Mutating a minibinder against an Aeromicrobium core-binding domain protein

The target was the core-binding (CB) domain-containing protein from Aeromicrobium.

Target sequence used: MDHDEPGWPLIDDFFRAEAEGRSTATARRYDRVRSRLYDFLDTADMTLGLGSHCAVLLESERQFHQTGAFWTLFGVDELACCLPSFVHETWLPASNGEARTQISLVGRLLPRLGSSCGRPEAEAAVARARREVAERPAGETGSPRMPDRFRRQEGPRW

Starting binder sequence: MPIEDMTPEQLDELEEAVLDRAHAASERLSRGIDPDRAREQLAIADFYLKEIRRTRAEQRRAA

In silico complex, binder last:
């Protein structure tokens, strides 16, 4: 996904701040998480976080933009409600190191949002995701995920 | 799904979401919170309400 178009300053400012003072390798790892978050915002099925009414609105707005529909319509409360899906196995990378980084960054982002709506559920999802990644078997071959290949939809429940 | 392909029940669901977003944006505007963004969100809500109204009228003619 090309993110040269204007992003969401909230997200870009957070990632810039977290990368400050880090090694080049760590900053690049953080940038991969930032890019995946934008892919998630632009393509994921948000029904679990938004409910069916707002998810329909989001899908309608996505028809007018390749990027940016989410933060055109919504704000920090809605982001917090959707972040559990971003740390779910479908959107976590298969690499344990990359997955731990993504989960850690979401855990740091949540208090910066200033939202009380959805935050307890998102914090619980972060804790659950942390445990699940810590328990991943080394060398297991049956769990690849390919979020970039499923950008628009991930098999909606309907 | 394009709005013109929605059932009446789906149009009702969409309208509820649009009105909720419009009320949130109107509240922010009345408080002076990020007023340019709030005005933009109200314009988007107006666009959707017009599309819903047009689609409902088309469905009534086809019925």
């Amino acid at each position: 996904m090309d993110h040269d178009e204007p992003g969401w300053p909230l997200i870009d400012d957070f990632f810039r701040a977290e990368a400050e003072g880090r090694s080049t390798a760590t900053a690049r790892r953080y940038d991969r998480v930032r890019s995946r978050l934008y892919d998630f915002l632009d393509t994921a099925d948000m029904t679990l976080g938004l409910g069916s009414h707002c998810a329909v609105l989001l899908e309608s707005e996505r028809q007018f933009h390749q990027t940016g529909a989410f933060w055109t319509l919504f704000g920090v409360d809605e982001l917090a409600c959707c972040l559990p899906s971003f740390v779910h196995e479908t959107w976590l990378p298969a690499s344990n190191g990359e997955a731990r980084t993504q989960i850690s960054l979401v855990g740091r982002l949540l208090p910066r949002l200033g939202s009380s709506c959805g935050r307890p559920e998102a914090e619980a999802a972060v804790a659950r995701a942390r445990r699940e990644v810590a328990e991943r078997p080394a060398g297991e071959t049956g769990s690849p995920r390919m979020p970039d290949r499923f950008r628009r939809q991930e098999g909606p429940r309907w | 799904m394009p709005i013109e392909d929605m059932t009446p029940e789906q149009l009702d669901e969409l309208e509820e979401a649009v009105l909720d977003r419009a009320h949130a944006a109107s509240e922010r505007l009345s408080r002076g919170i990020d007023p340019d963004r709030a005005r933009e969100q109200l314009a988007i809500a107006d666009f959707y309400l017009k599309e819903i109204r047009r689609t409902r009228a088309e469905q009534r003619r086809a019925a």

Every structure here was predicted, and every change in binding came from a computational model's assessment of those structures, with nothing measured.

1. With the starting binder as the baseline, E13S raised predicted affinity by a large margin. On the binder's first helix, the glutamate had rested against the target's H53. Serine kept that contact and added a hydrogen bond to the histidine. The new bond may have helped, but so may the removal of a negative charge facing a target rich in acidic residues. This variant became the working design, the best so far and the base for further mutation.

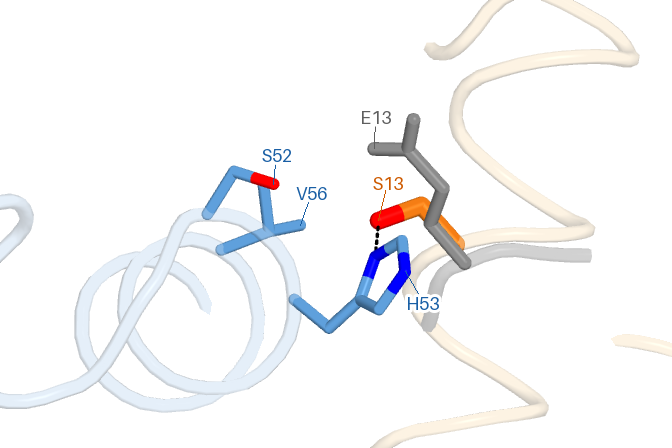
E13S beside target residues S52, H53 and V56, with the old side chain in gray, the new one in orange and the target's residues in blue. In every panel, a dashed line is a polar contact in that particular model; the text counts only contacts that most of the models share.

2. When E16R and D34N were applied together, predicted binding went up. Arginine at binder position 16 touched and hydrogen-bonded to the target's H53, as glutamate had. In the binder's connecting loop, D34 had lacked a lasting partner, whereas asparagine lay against target D2 and E5 and hydrogen-bonded to D4 and E5. A neutral amide plausibly suited this acidic stretch better than another negative charge, although neither mutation was tested alone. Elsewhere, the binder's M1 and P2 gained contacts with target E59 and Q63, and its R21 traded a salt bridge with target E78 for a hydrogen bond to the backbone of L73. Both mutations were carried forward.

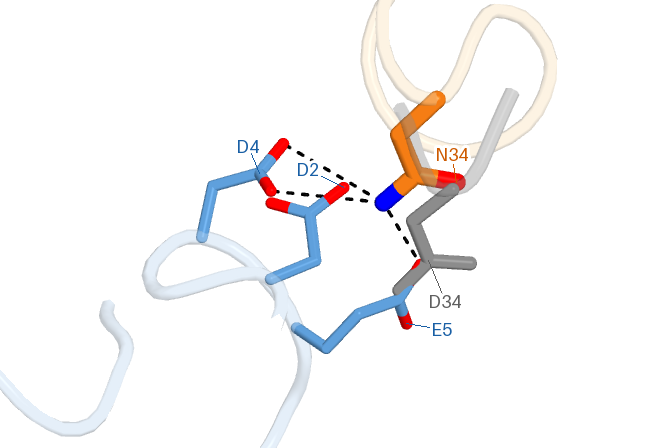
D34N with target residues D2, D4 and E5.

3. Carrying Q41L, the binder was predicted to bind more strongly than the working design. On the second helix, glutamine had hydrogen-bonded to the backbone of target T72, while leucine settled against target L73. Pairing nonpolar side chains apparently outweighed the loss of that bond and of some contacts made by the binder's R21 and N34. The leucine joined the working design.

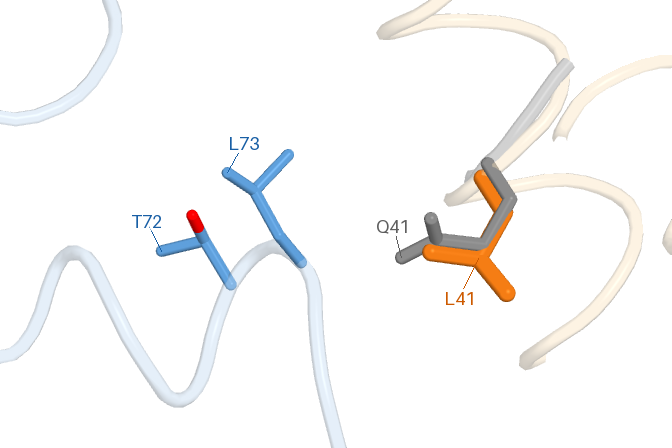
Q41L with target residues T72 and L73.

4. Relative to the working design, R16P sharply lowered computed affinity. Proline still touched the target's H53, but the binder's S13 lost its hydrogen bond to that residue, and its M1 and M6 let go of target E59 and V56. Proline lacks the backbone hydrogen that a helix uses for bonding, so it probably distorted the first helix. Arginine stayed.

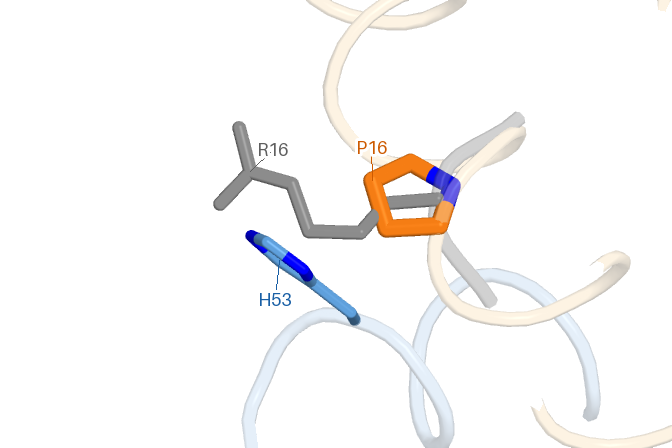
R16P with target residue H53.

5. With R16Q and N34D applied, modelled binding went far down. Glutamine preserved the contact with target H53, but aspartate gave up the asparagine's hydrogen bonds to target D2 and E5. The binder also lost the R28 salt bridge and the R37 hydrogen bond to target D4. Repulsion between the restored aspartate and this acidic segment was a likely cause, though a cost from R16Q could not be excluded. Neither mutation was kept.

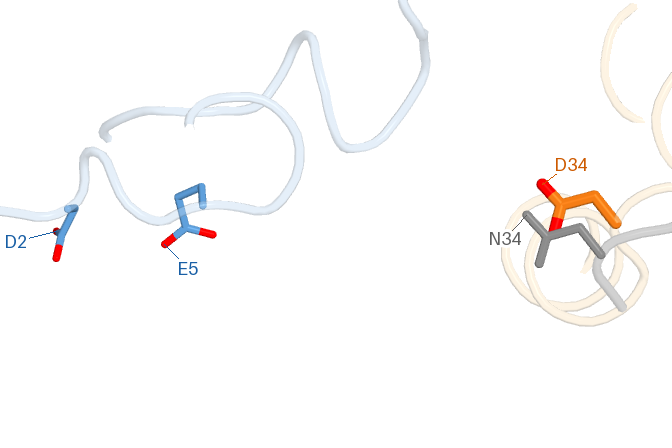
N34D with target residues D2 and E5.

6. The F47A variant was expected to be a much weaker binder than the working design. The phenylalanine on the second helix had leaned against the target's F64, and alanine made no lasting contact in its place. Losing that pairing of aromatic rings probably removed useful nonpolar surface. The binder's P2 and M6 also lost their contacts, and the variant was dropped.

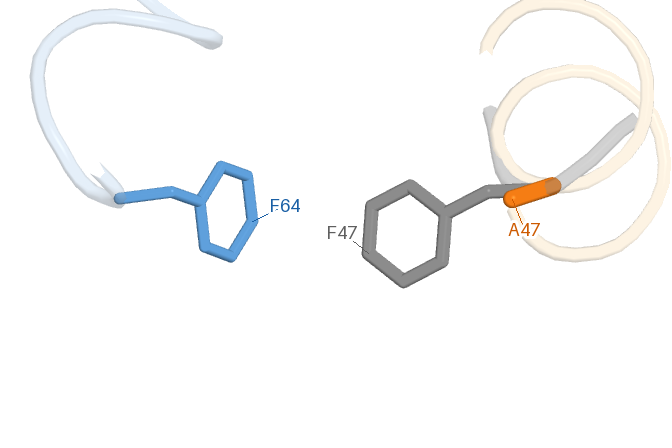
F47A with target residue F64.

7. Against the same baseline, F47W greatly reduced predicted affinity. Tryptophan still met the target's F64, so an aromatic contact alone was not enough. Some contacts appeared elsewhere, but the binder's M1 shifted its hydrogen bond from target E59 to Q63, and its P2 and M6 came away. The larger ring may have altered how the binder sat. Phenylalanine was retained.

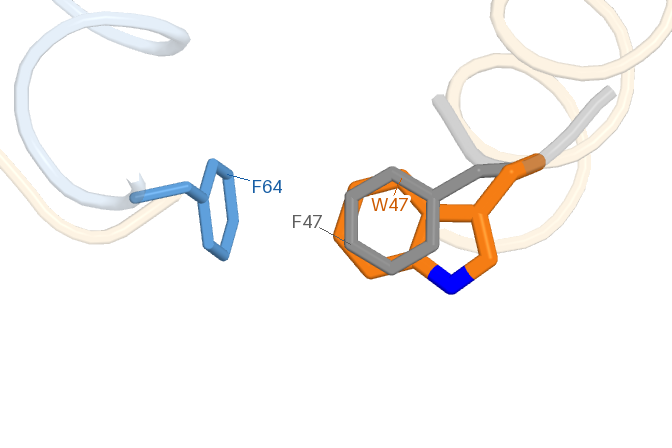
F47W with target residue F64.

8. When L14F was introduced, computed binding fell steeply. Leucine on the first helix had nestled against target V56 and L57. With phenylalanine, the binder could not be placed reliably, leaving no new contacts to interpret. One reasonable inference was that a broad, rigid ring did not fit the space that suited leucine. The mutation was discarded.

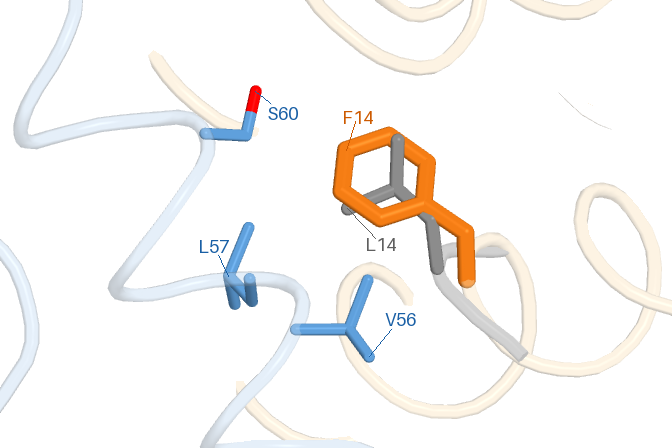
L14F with target residues V56, L57 and S60.

9. Carrying R37Y, the binder was predicted to be far weaker than the working design. This arginine on the second helix had hydrogen-bonded to the backbone of target D4, W71 and T72 while lying along D4, E5 and P6, thereby linking separate stretches of the target. The tyrosine variant had no dependable bound arrangement. Tyrosine presumably could not replace arginine's spread of hydrogen-bond donors or its positive charge, and R37 remained.

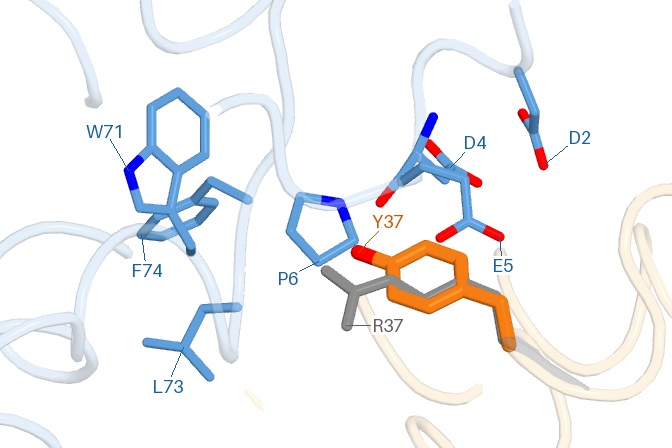
R37Y, overlaid on the earlier design's pose, with target residues including D4, E5, P6 and W71.

10. Compared with the working design, M6N lowered modelled affinity. Methionine in the binder's opening loop had touched target V56, whereas asparagine found no regular partner, and the backbone bond between binder M1 and target E59 disappeared too. A shorter, polar side chain was probably a poor match for the nonpolar valine. Methionine was kept.

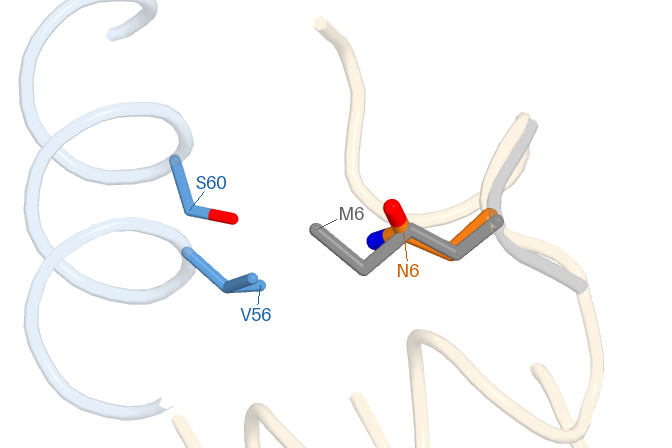
M6N with target residues V56 and S60.

11. Once F47Y was applied, predicted binding dropped a long way. Tyrosine lay against target F64 as phenylalanine had, while the binder's M1 lost its bond to target E59 and its N34 stopped packing against target D2. The added hydroxyl may have been awkward in a nonpolar setting, but the contacts did not explain so large a decline. The working design was unchanged.

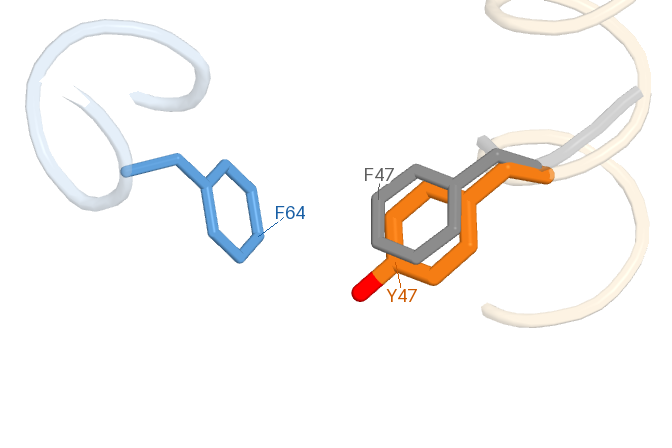
F47Y with target residue F64.

12. Bearing A17D and I44V, the variant was expected to bind much more weakly than the working design. The binder's A17 had been tucked against target H53, C54 and L57, and its I44 had touched target T72. After the mutations, the position of the binder was uncertain. Forcing a charge into the alanine's snug site seemed the likelier problem, but shortening the isoleucine could also have contributed. Both were set aside.

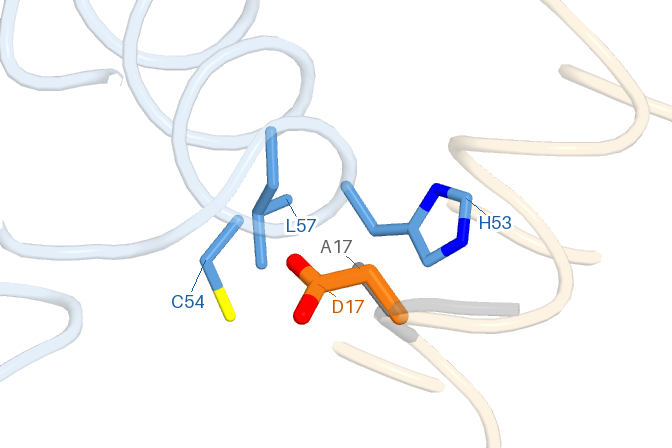
A17D, overlaid on the earlier design's pose, with target residues H53, C54 and L57.

13. With the working design as the baseline, N34R lowered predicted affinity. Arginine lay against target D4 and E5 but formed no salt bridge, and the asparagine's hydrogen bonds to target D2 and E5 were gone. Contacts from the binder's opening loop were lost as well. Well-placed hydrogen bonds appeared to matter more here than simply offering an opposite charge, and asparagine stayed.

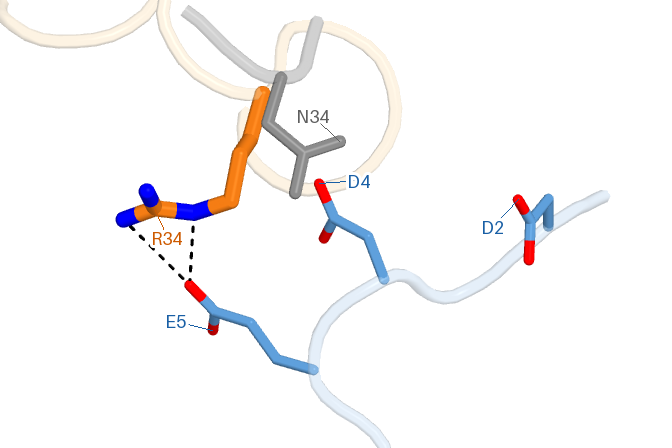
N34R with target residues D2, D4 and E5.

14. When L49Y was made, modelled binding went down. Neither residue at this position on the second helix consistently reached the target, yet the binder's P2 and R37 lost packing against target Q63 and D4, respectively. An indirect effect on the binder's shape was possible, but the contacts offered no direct explanation. The mutation was not adopted.

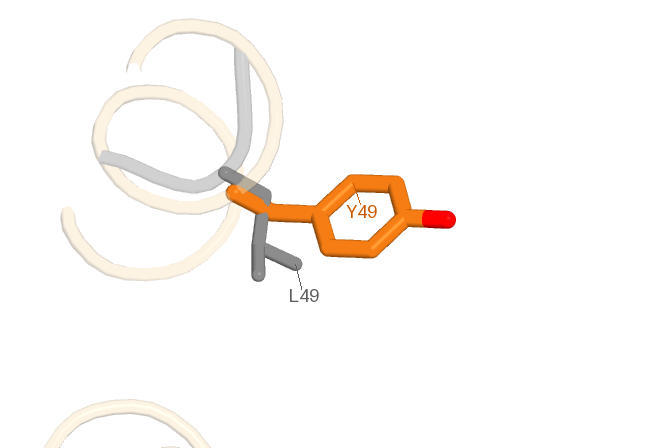
L49Y, with no target residue near enough to be drawn.

15. Carrying Y48R, the binder was computed to be far weaker than the working design. Tyrosine had pressed against target L57, S60 and F64 and hydrogen-bonded to both the side chain and the backbone of E61. No trustworthy placement emerged for the arginine variant. Although arginine could in principle pair with a glutamate, it probably could not reproduce the fit of a flat ring with a polar tip. Tyrosine was retained.

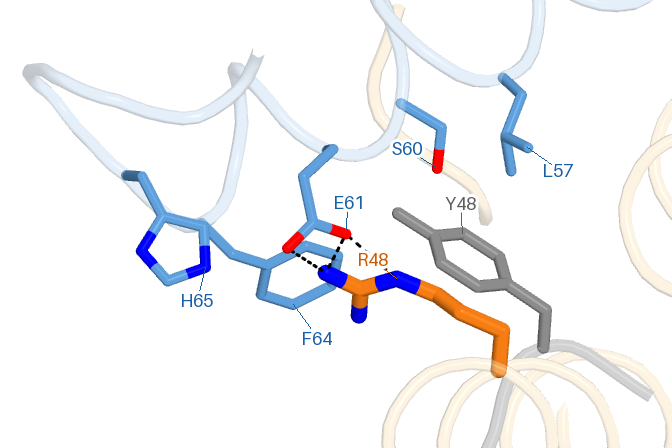
Y48R with target residues L57, S60, E61, F64 and H65.

16. Set against the working design, R28Y cut predicted affinity heavily. Arginine on the first helix had rested on target D4 and formed a salt bridge with it, while tyrosine held no persistent contact. The binder's M1, P2 and M6 also lost their partners. The missing charge pair likely accounted for part of the decline, and arginine stayed in place.

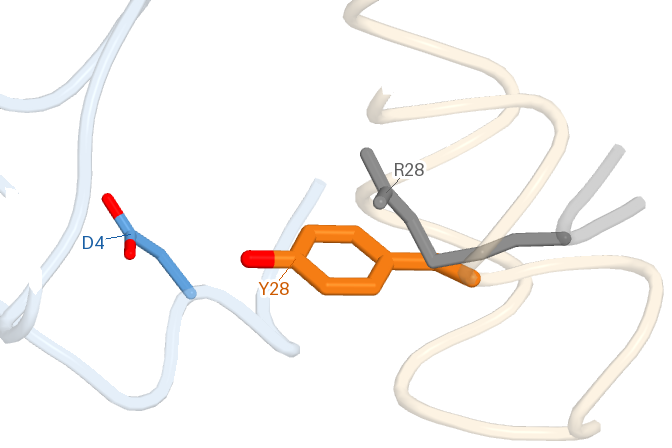
R28Y with target residue D4.

17. When M1L and S13Q were applied together, predicted binding stayed about flat. Leucine kept the bond to target E59, which ran from backbone to backbone and so needed no particular side chain. Glutamine exchanged the serine's hydrogen bond to target H53 for packing against H53 and V56. This suggested that the earlier gain at binder position 13 owed something to removing glutamate, although the paired mutations could have offset each other. Neither was carried forward.

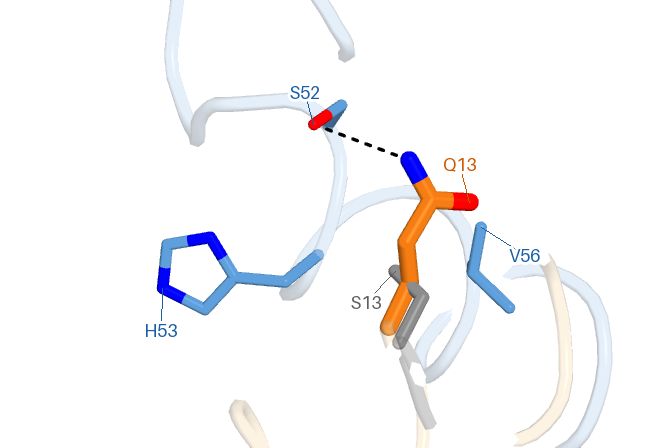
S13Q with target residues S52, H53 and V56.

The best design overall was variant 3, which combined E13S, E16R, D34N and Q41L. Its interface was modelled with confidence, and its predicted binding was far better than that of the starting binder.

Final binder sequence: MPIEDMTPEQLDSLERAVLDRAHAASERLSRGINPDRARELLAIADFYLKEIRRTRAEQRRAA

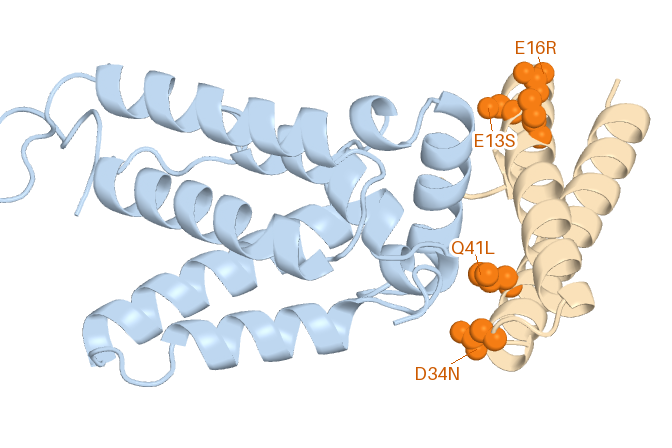
The whole final complex, with the target in pale blue, the binder in pale orange and the side chains that differ from the start as orange spheres.

Along the target's helical surface from H53 to F64, the predictions favored closely fitted, mostly nonpolar side chains. On the binder, that meant methionine at 6 against target V56, leucine at 14 against V56 and L57, and probably a small residue such as alanine at 17. It also meant phenylalanine at 47 against target F64, and tyrosine at 48 for both packing and hydrogen bonds to target E61. Beside target H53, a neutral polar residue was preferred to glutamate at binder position 13, and beside target L73, leucine was preferred to glutamine at binder position 41.

At the target's acidic D2, D4 and E5, the predictions favored hydrogen-bond donors and well-placed positive charge. The binder supplied these through arginine at 28 for a salt bridge, asparagine at 34 for hydrogen bonds, and arginine at 37 to tie that segment to the target backbone at W71 and T72.

The predictions argued against proline at binder position 16, a bulky ring at 14, a short polar residue at 6, arginine at 34 or 48, and tyrosine at 28 or 37. Aspartate at 17 or 34 also looked unfavorable, though that evidence came from paired mutations. Even close aromatic relatives were poor substitutes for the binder's F47, and the result at its L49 suggested that a residue need not touch the target for its replacement to weaken predicted binding.